A phenylalanine sits on a loop of our target, beside an arginine and a glutamate, at one end of a site that runs across several strands to a helix. The target is a bacterial protein containing a HicB-like antitoxin domain.

Target sequence: MKTKLKMIYWKGERFWVGKLIEHPEIMTQGETLEELEENMKDAYMLMTMEDVPEKHKVKELTIPVLKEKTLLKG

Starting minibinder, 90 residues: SIEERKRVLERVRELAERKFRELERLIGEAEEEYREDLRERLEKFREFMASLIRGAFKSPSFPSAVPITLQALLSVHMIMVKRIRRKMPQ

In silico complex, binder last:
């Protein structure tokens, strides 16, 4: 089974930098675009390996979205 | 201000150094046959972070460059941790 993911990428001073849209916690780099793509595939596999017990529960959370930093001060 | 940029990025750099020391320790626990490759990857990570920090200091959009730099540090650090742990003795 294959999956398609979208990567935002750009060139910095020396390195290409990439970030997955579907998994924004996953960022990596490469000295060439080809290296970035290979590193991102490897990063995805490493970062999405299952690390929860086979038996588990799933629950939805409703989280308010705040437009300013009111959480730091009353 | 330039002083605030220096202070913020120095804190990012200090965090990066702590992460690099953690990774060096973990690499020393990996199986010997993989240590050279893992140290080469750590050297690339150091070079990447140095380059990213230089770019962030010069950025016309400095406030947004800092979270991007921090995200990259934390993400590549975790990728390295998982990579190293796969090469540890059972």

The binder meets this site with its second and third helices. Each design mutates the working design, meaning the best binder so far. All structures and binding changes here are computed predictions, not observations.

Problem: The first design combines Phe48→Gln, Ala72→Ile and Lys82→Trp. Phe48 rests against the target's Phe15, Val17 and Gln29, Ala72 against its Met27, and Lys82 against its Leu46 and Met47. Is binding expected to rise or fall?

Solution: It is predicted to fall sharply, with no reliable bound arrangement, so we keep the start. Trading a greasy ring for a polar amide could be costly, as could the bulk added elsewhere.

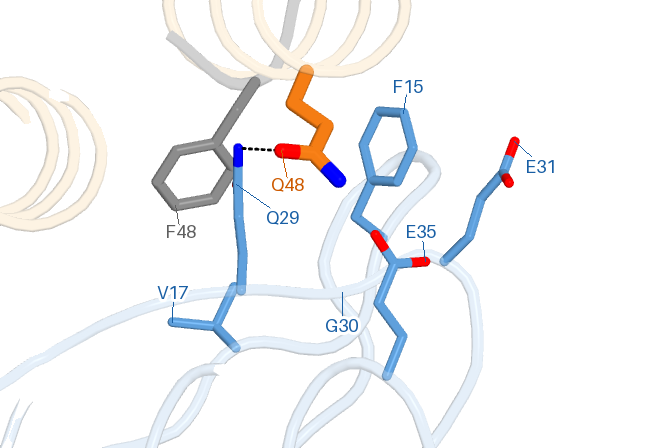
Phe48→Gln near target Phe15, Val17 and Gln29, with the old side chain gray, the new one orange and target residues blue. Dashes in these pictures mark polar contacts in a single prediction; some don't hold up in repeat predictions, and the text doesn't count them.

Problem: What is the likely effect of Glu47→Ser, Phe48→Pro and Lys82→Ala? Glu47 forms a salt bridge with target Arg14 and, like Phe48, touches target Phe15.

Solution: A large predicted loss, with no clear docking position. Proline tends to disrupt helices, and serine cannot supply the salt bridge.

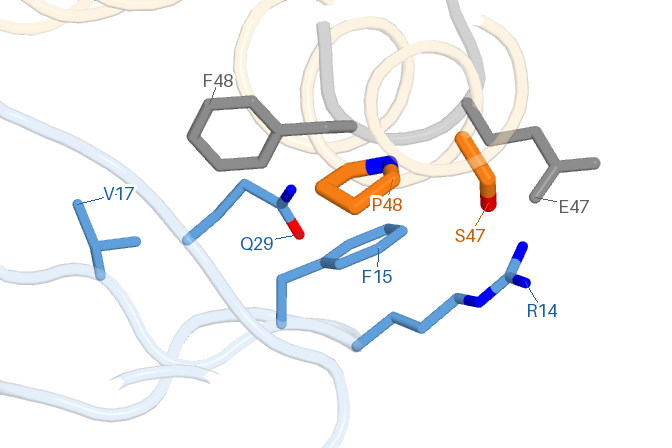
Phe48→Pro and Glu47→Ser, overlaid on the earlier pose beside target Arg14, Phe15 and Val17.

Problem: Binder Lys44 pairs with target Glu31 but also lies near the like-charged target Arg14, while binder Met78 touches target Met47. Is predicted binding preserved with Lys44→Leu, Glu47→Gly, Phe48→Tyr and Met78→His?

Solution: No, predicted binding is greatly reduced and the placement is uncertain. Tyrosine keeps the ring, but two salt-bridging side chains are gone, and glycine may loosen the helix.

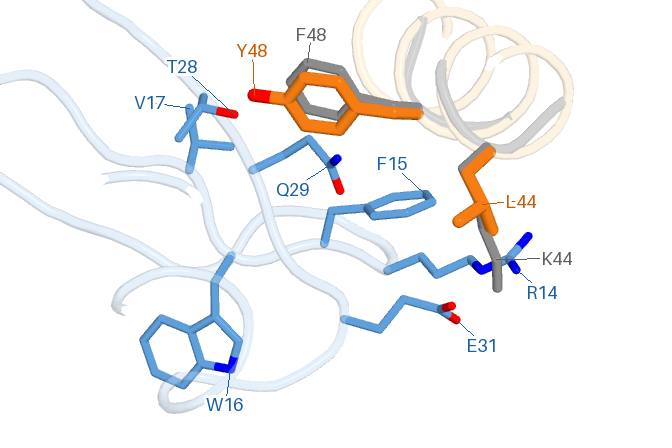
Phe48→Tyr and Lys44→Leu on the earlier pose, with target Arg14, Phe15 and Glu31.

Problem: Binder Ser51 hydrogen-bonds to target Glu13 and touches target Phe15, and binder Arg54 forms a salt bridge with that same glutamate. Are Phe48→Ile, Ser51→Thr and Arg54→Gly expected to make a stronger or weaker binder?

Solution: Much weaker, by prediction, with no convincing complex. Glycine gives up the charge pair, and all three replacements tend to suit helices poorly or pack differently.

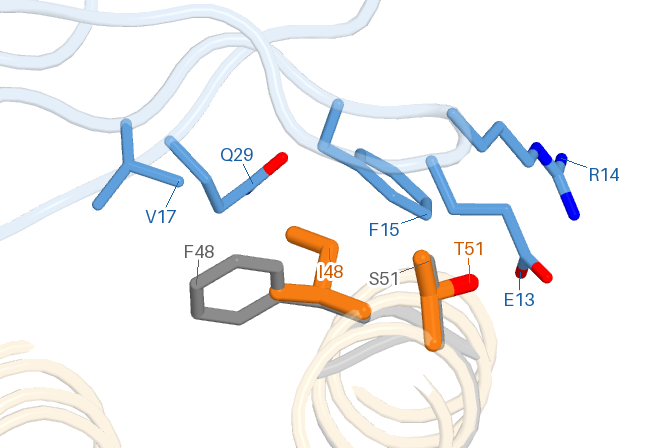
Phe48→Ile and Ser51→Thr on the earlier pose, near target Glu13, Phe15 and Val17.

Problem: Binder Ile68 leans on target Trp10, while Arg83 pairs with target Asp42 and lies against target Leu46. True or false: Phe48→Leu, Ile68→Tyr and Arg83→Phe are predicted to impair recognition?

Solution: True, and severely so in the model, which cannot settle on a placement. All three new side chains are largely hydrophobic, suggesting that greasiness cannot stand in for shape and charge.

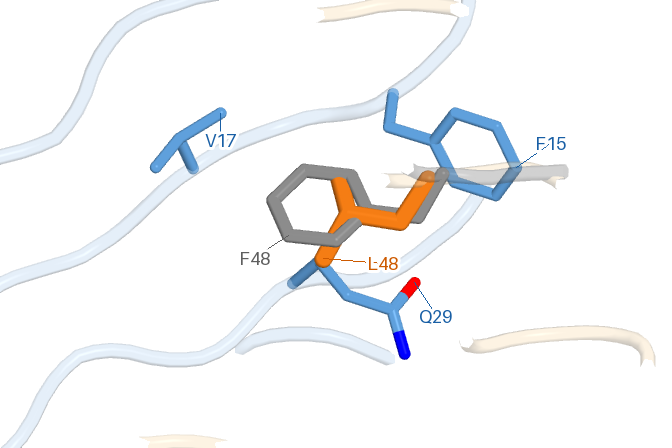
Phe48→Leu on the earlier pose, facing target Phe15, Val17 and Gln29.

Problem: Would Arg18→Glu, Pro67→Glu, Gln71→Glu and Val76→Leu raise or lower predicted binding? Gln71 hydrogen-bonds to target Lys19 and touches target Met27. Val76 grazes the target's Met27 and Thr28, and the other two have no consistent partner.

Solution: The model lowers it substantially and offers no dependable structure. The larger leucine might crowd the target strand, or the new negative charges might unsettle the binder, but the cause is unresolved.

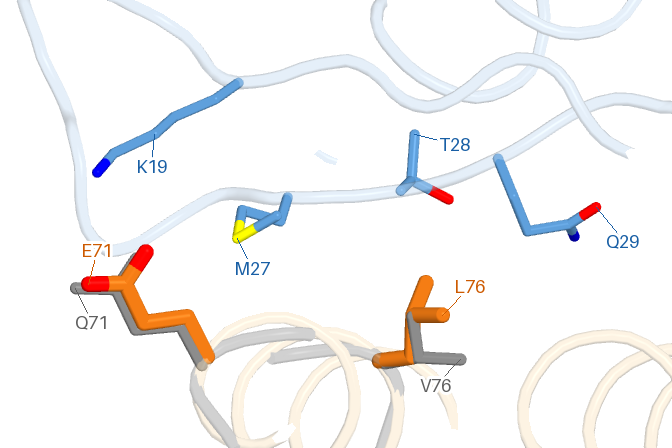
Gln71→Glu and Val76→Leu on the earlier pose, with target Lys19, Met27 and Thr28.

Problem: What should we expect from Phe48→Arg, Arg54→Glu, Met78→Arg and Lys82→Gly? The original residues span the site, from the target's Glu13 and Phe15 to its Leu46 and Met47.

Solution: A steep drop in predicted binding, without a trustworthy complex. Arginines would bring charge to hydrophobic patches, and Glu54 would probably repel target Glu13.

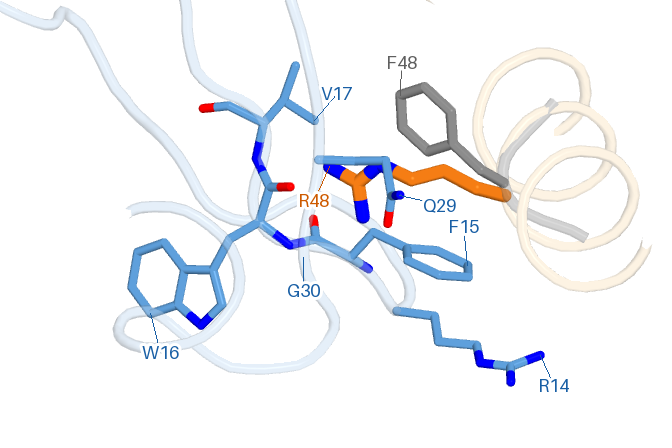
Phe48→Arg on the earlier pose, among target Arg14, Phe15, Val17 and Gln29.

Problem: Binder Ser75 hydrogen-bonds to the backbone of target Glu25 and Met27. Does modelled binding hold with Ser75→Leu, together with Glu47→Asp and Phe48→Trp by target Phe15, and Ile68→Leu by target Trp10?

Solution: No, it is predicted to be far weaker, and the docking is uncertain. Leucine has no hydroxyl for those backbone bonds, though the three conservative mutations may also spoil the fit.

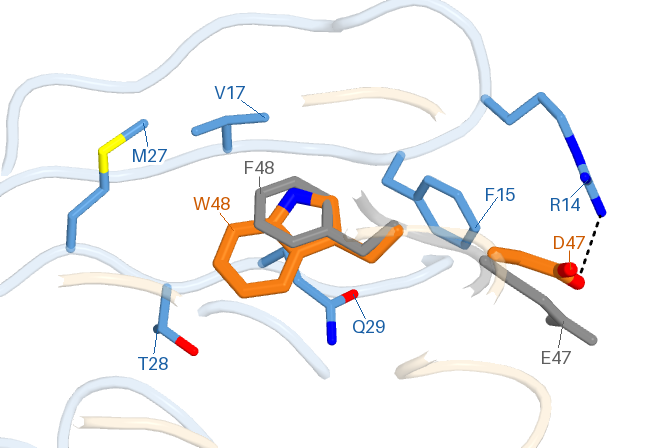
Phe48→Trp and Glu47→Asp beside target Arg14, Phe15 and Val17.

Problem: Is a design with Lys44→Leu, Arg54→Met and Arg86→Ser expected to be stronger or weaker? Lys44 and Arg54 pair with the target's Glu31 and Glu13, respectively, and Arg86 touches its Met49.

Solution: Far weaker in the prediction, with no well-defined complex, even though Phe48 is intact. Losing the partners of both target glutamates is a plausible reason.

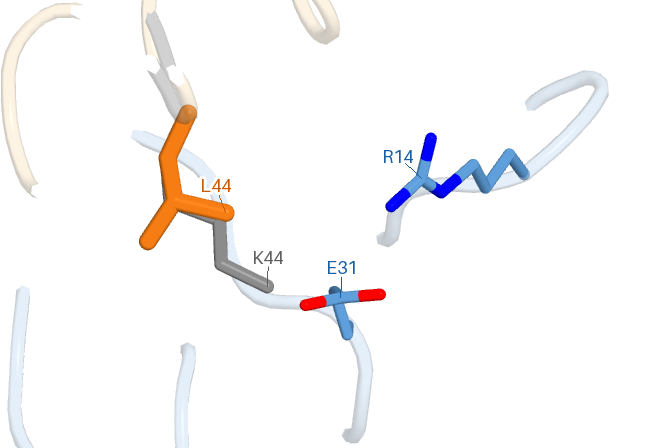
Lys44→Leu on the earlier pose, near target Arg14 and Glu31.

Problem: Binder Ala72 and Ser75 sit against target Met27, and Arg83 reaches target Asp42 and Leu46. Is it true that Ala72→Thr, Ser75→Phe and Arg83→Gly would be expected to impair recognition?

Solution: Yes, modelled recognition suffers badly and no placement is convincing. There may be little spare room beside Met27, and glycine cannot pair with Asp42. The start remains our working design.

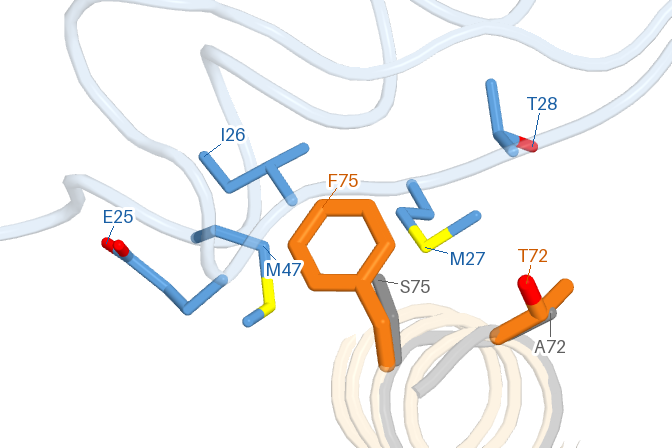
Ser75→Phe and Ala72→Thr on the earlier pose, with target Glu25, Met27 and Met47.

Problem: Would Arg11→Glu and Lys19→Tyr in the binder's first helix, plus Pro63→Glu in its third, raise or lower predicted binding? None of the old residues consistently touches the target.

Solution: They raise predicted binding, and this becomes the working design. The new residues make no lasting contact either, and binder Ile68 slips off target Trp10, so the contacts do not explain the gain.

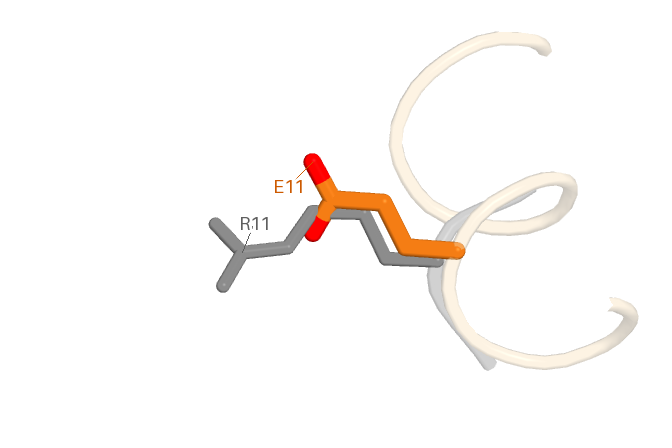
Arg11→Glu, with no target residue close enough to draw.

Problem: What is the likely effect of adding Ala72→Val, Arg83→Asp and Arg86→Met? Ala72 touches target Met27, both arginines now rest on target Leu46, and Arg86 also reaches target Met49.

Solution: A large computed loss, with no reliable placement, so these mutations are dropped. Valine may crowd Met27, as isoleucine and threonine may have, and Asp83 could repel target Asp42.

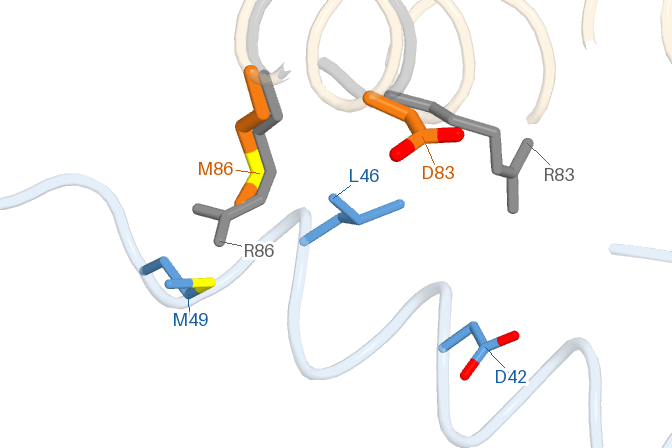
Arg86→Met and Arg83→Asp on the earlier pose, beside target Asp42, Leu46 and Met49.

Problem: Is computed binding preserved with Lys6→Arg, Glu40→Arg, Glu43→Arg and Pro67→Glu? These positions are spread over all three helices, and none has a regular target partner.

Solution: It is predicted to be preserved and improved, so all four carry forward. None gains a steady contact, and binder Gln71 loses its packing against target Met27 and a hydrogen bond to the backbone of target Pro24. Helix stability or longer-range electrostatics might be responsible.

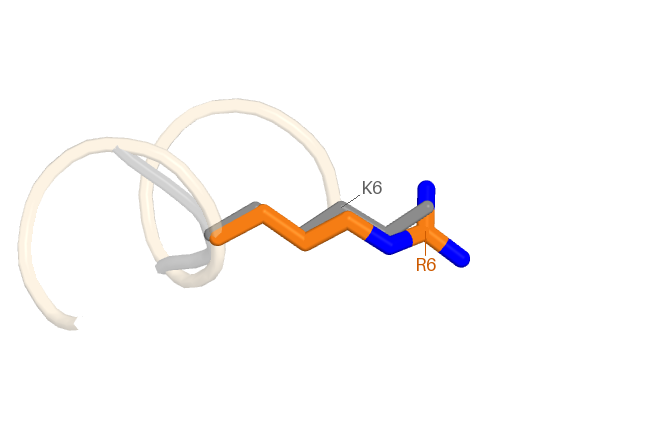
Lys6→Arg, with the old binder overlaid on the new pose and no target residue within drawing range.

Problem: Are Leu52→Glu, Glu63→Pro, Gln71→Glu and Met78→Glu predicted to make a stronger or weaker binder? Leu52 brushes target Val17, Gln71 hydrogen-bonds to target Lys19, Met78 touches target Met47, and Glu63 has no steady partner.

Solution: Neither: predicted binding is about level, and the working design stays. Glu71 forms a salt bridge with target Lys19, Glu78 still lies against target Met47, and Glu52 skims target Gly12 and Val17. Target Glu13 gains a salt bridge from binder Lys58 but loses its hydrogen bond with Ser51 and its packing with Arg54, while binder Arg86 leaves target Met49. Gains and losses may cancel.

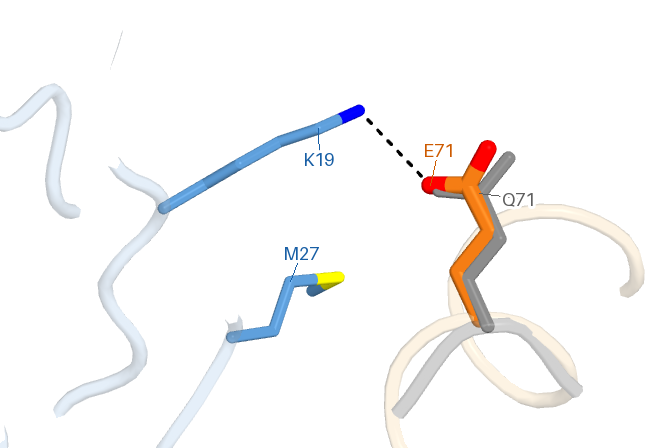
Gln71→Glu beside target Lys19 and Met27.

Problem: True or false: Glu31→Arg, Lys44→Thr and Leu70→Glu would impair modelled recognition? The binder's own Glu31, in a loop, and its Leu70 make no regular target contact. Lys44 still pairs with target Glu31, close to target Arg14.

Solution: False. Recognition is predicted to improve, giving a new working design. Thr44 lightly touches target Phe15 and Gln29, the other two find no steady partner, and binder Arg54 loses its packing against target Glu13. Relief of repulsion from Arg14 may outweigh the lost salt bridge. Leucine removed that charge too, in designs that fared badly, so the accompanying mutations or threonine's smaller, polar side chain may matter.

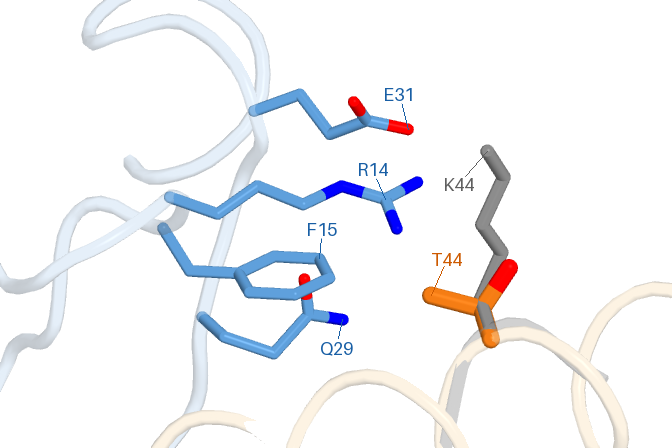
Lys44→Thr among target Arg14, Phe15, Gln29 and Glu31.

Problem: Would Phe48→Val, Lys82→Met and Arg83→Lys raise or lower predicted binding? Phe48 still covers the target's Phe15, Val17 and Gln29, Lys82 its Leu46 and Met47, and Arg83 its Asp42 and Leu46.

Solution: They lower predicted binding greatly, leave the docking uncertain and are discarded. Methionine keeps a long chain and lysine keeps a charge, making the much smaller valine a natural, though unproven, suspect.

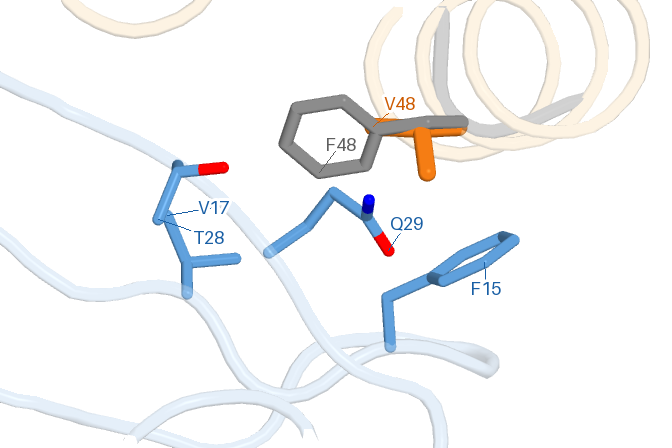
Phe48→Val on the earlier pose, with target Phe15, Val17 and Gln29.

Problem: What is the likely effect of Phe48→Ile, Val76→Ile and Lys82→Met? Phe48 and Lys82 have the partners just described, and Val76 only brushes target Met27 and Thr28.

Solution: A heavy predicted loss with no dependable complex, so the working design stands. A branched side chain probably cannot reproduce the ring's broad face, although the other mutations could contribute.

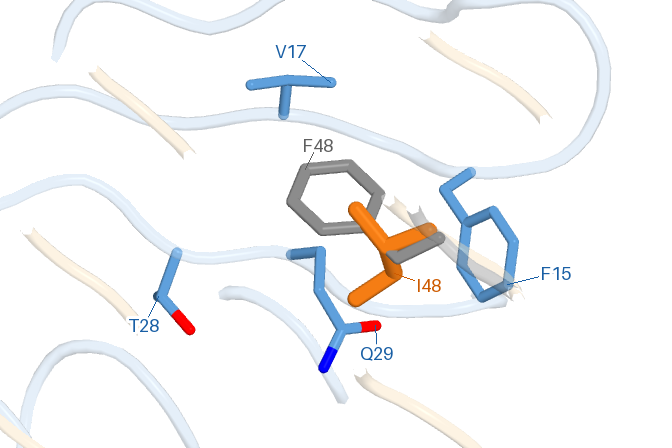
Phe48→Ile on the earlier pose, near target Phe15, Val17, Thr28 and Gln29.

The best design overall is the one completed by Glu31→Arg, Lys44→Thr and Leu70→Glu. It also carries Lys6→Arg, Arg11→Glu, Lys19→Tyr, Glu40→Arg, Glu43→Arg, Pro63→Glu and Pro67→Glu. It is predicted to bind far better than the start, with a confidently modelled interface.

Its sequence: SIEERRRVLEEVRELAERYFRELERLIGEAREEYREDLRRRLRTFREFMASLIRGAFKSPSFESAVEITEQALLSVHMIMVKRIRRKMPQ

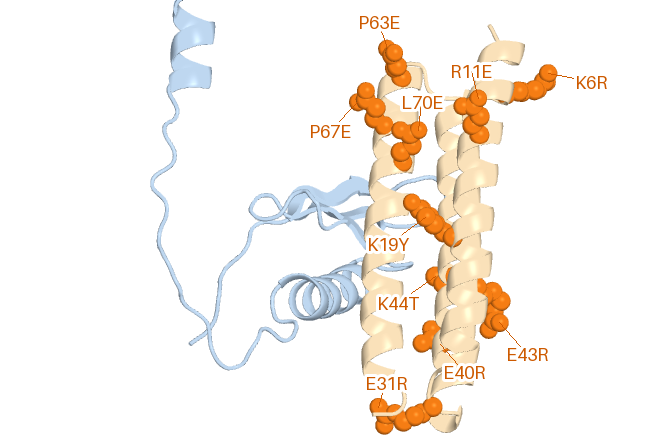
The final complex, with the target pale blue, the binder pale orange and side chains that differ from the start as orange spheres.

So what does this target want? On the binder's second helix, the predictions favor phenylalanine at 48, against the target's Phe15, Val17 and Gln29. Every design replacing it fares far worse, though none changes it alone. Around it they favor polar partners for the target loop: acidic Glu47 for Arg14, and small Ser51 and basic Arg54 for Glu13.

On the third helix, they favor small Ala72 and Ser75 beside target Met27, with the serine bonding to the target backbone. Ile68 covers target Trp10, and Gln71 gives target Lys19 a polar partner. Met78, Ile79 and the long chains of Lys82 and Arg86 cover the target's Ala43, Leu46 and Met47 between them, while Arg83 pairs with target Asp42. Glutamate is tolerated at 71 and 78 in one combination.

The predictions argue against crowding 72 and 75, stripping the charges at 47, 54 and 83, or putting glycine or proline in the contact helices. They favor keeping this core and tuning its surroundings: apart from position 44, every retained mutation lies where the binder makes no steady contact with the target.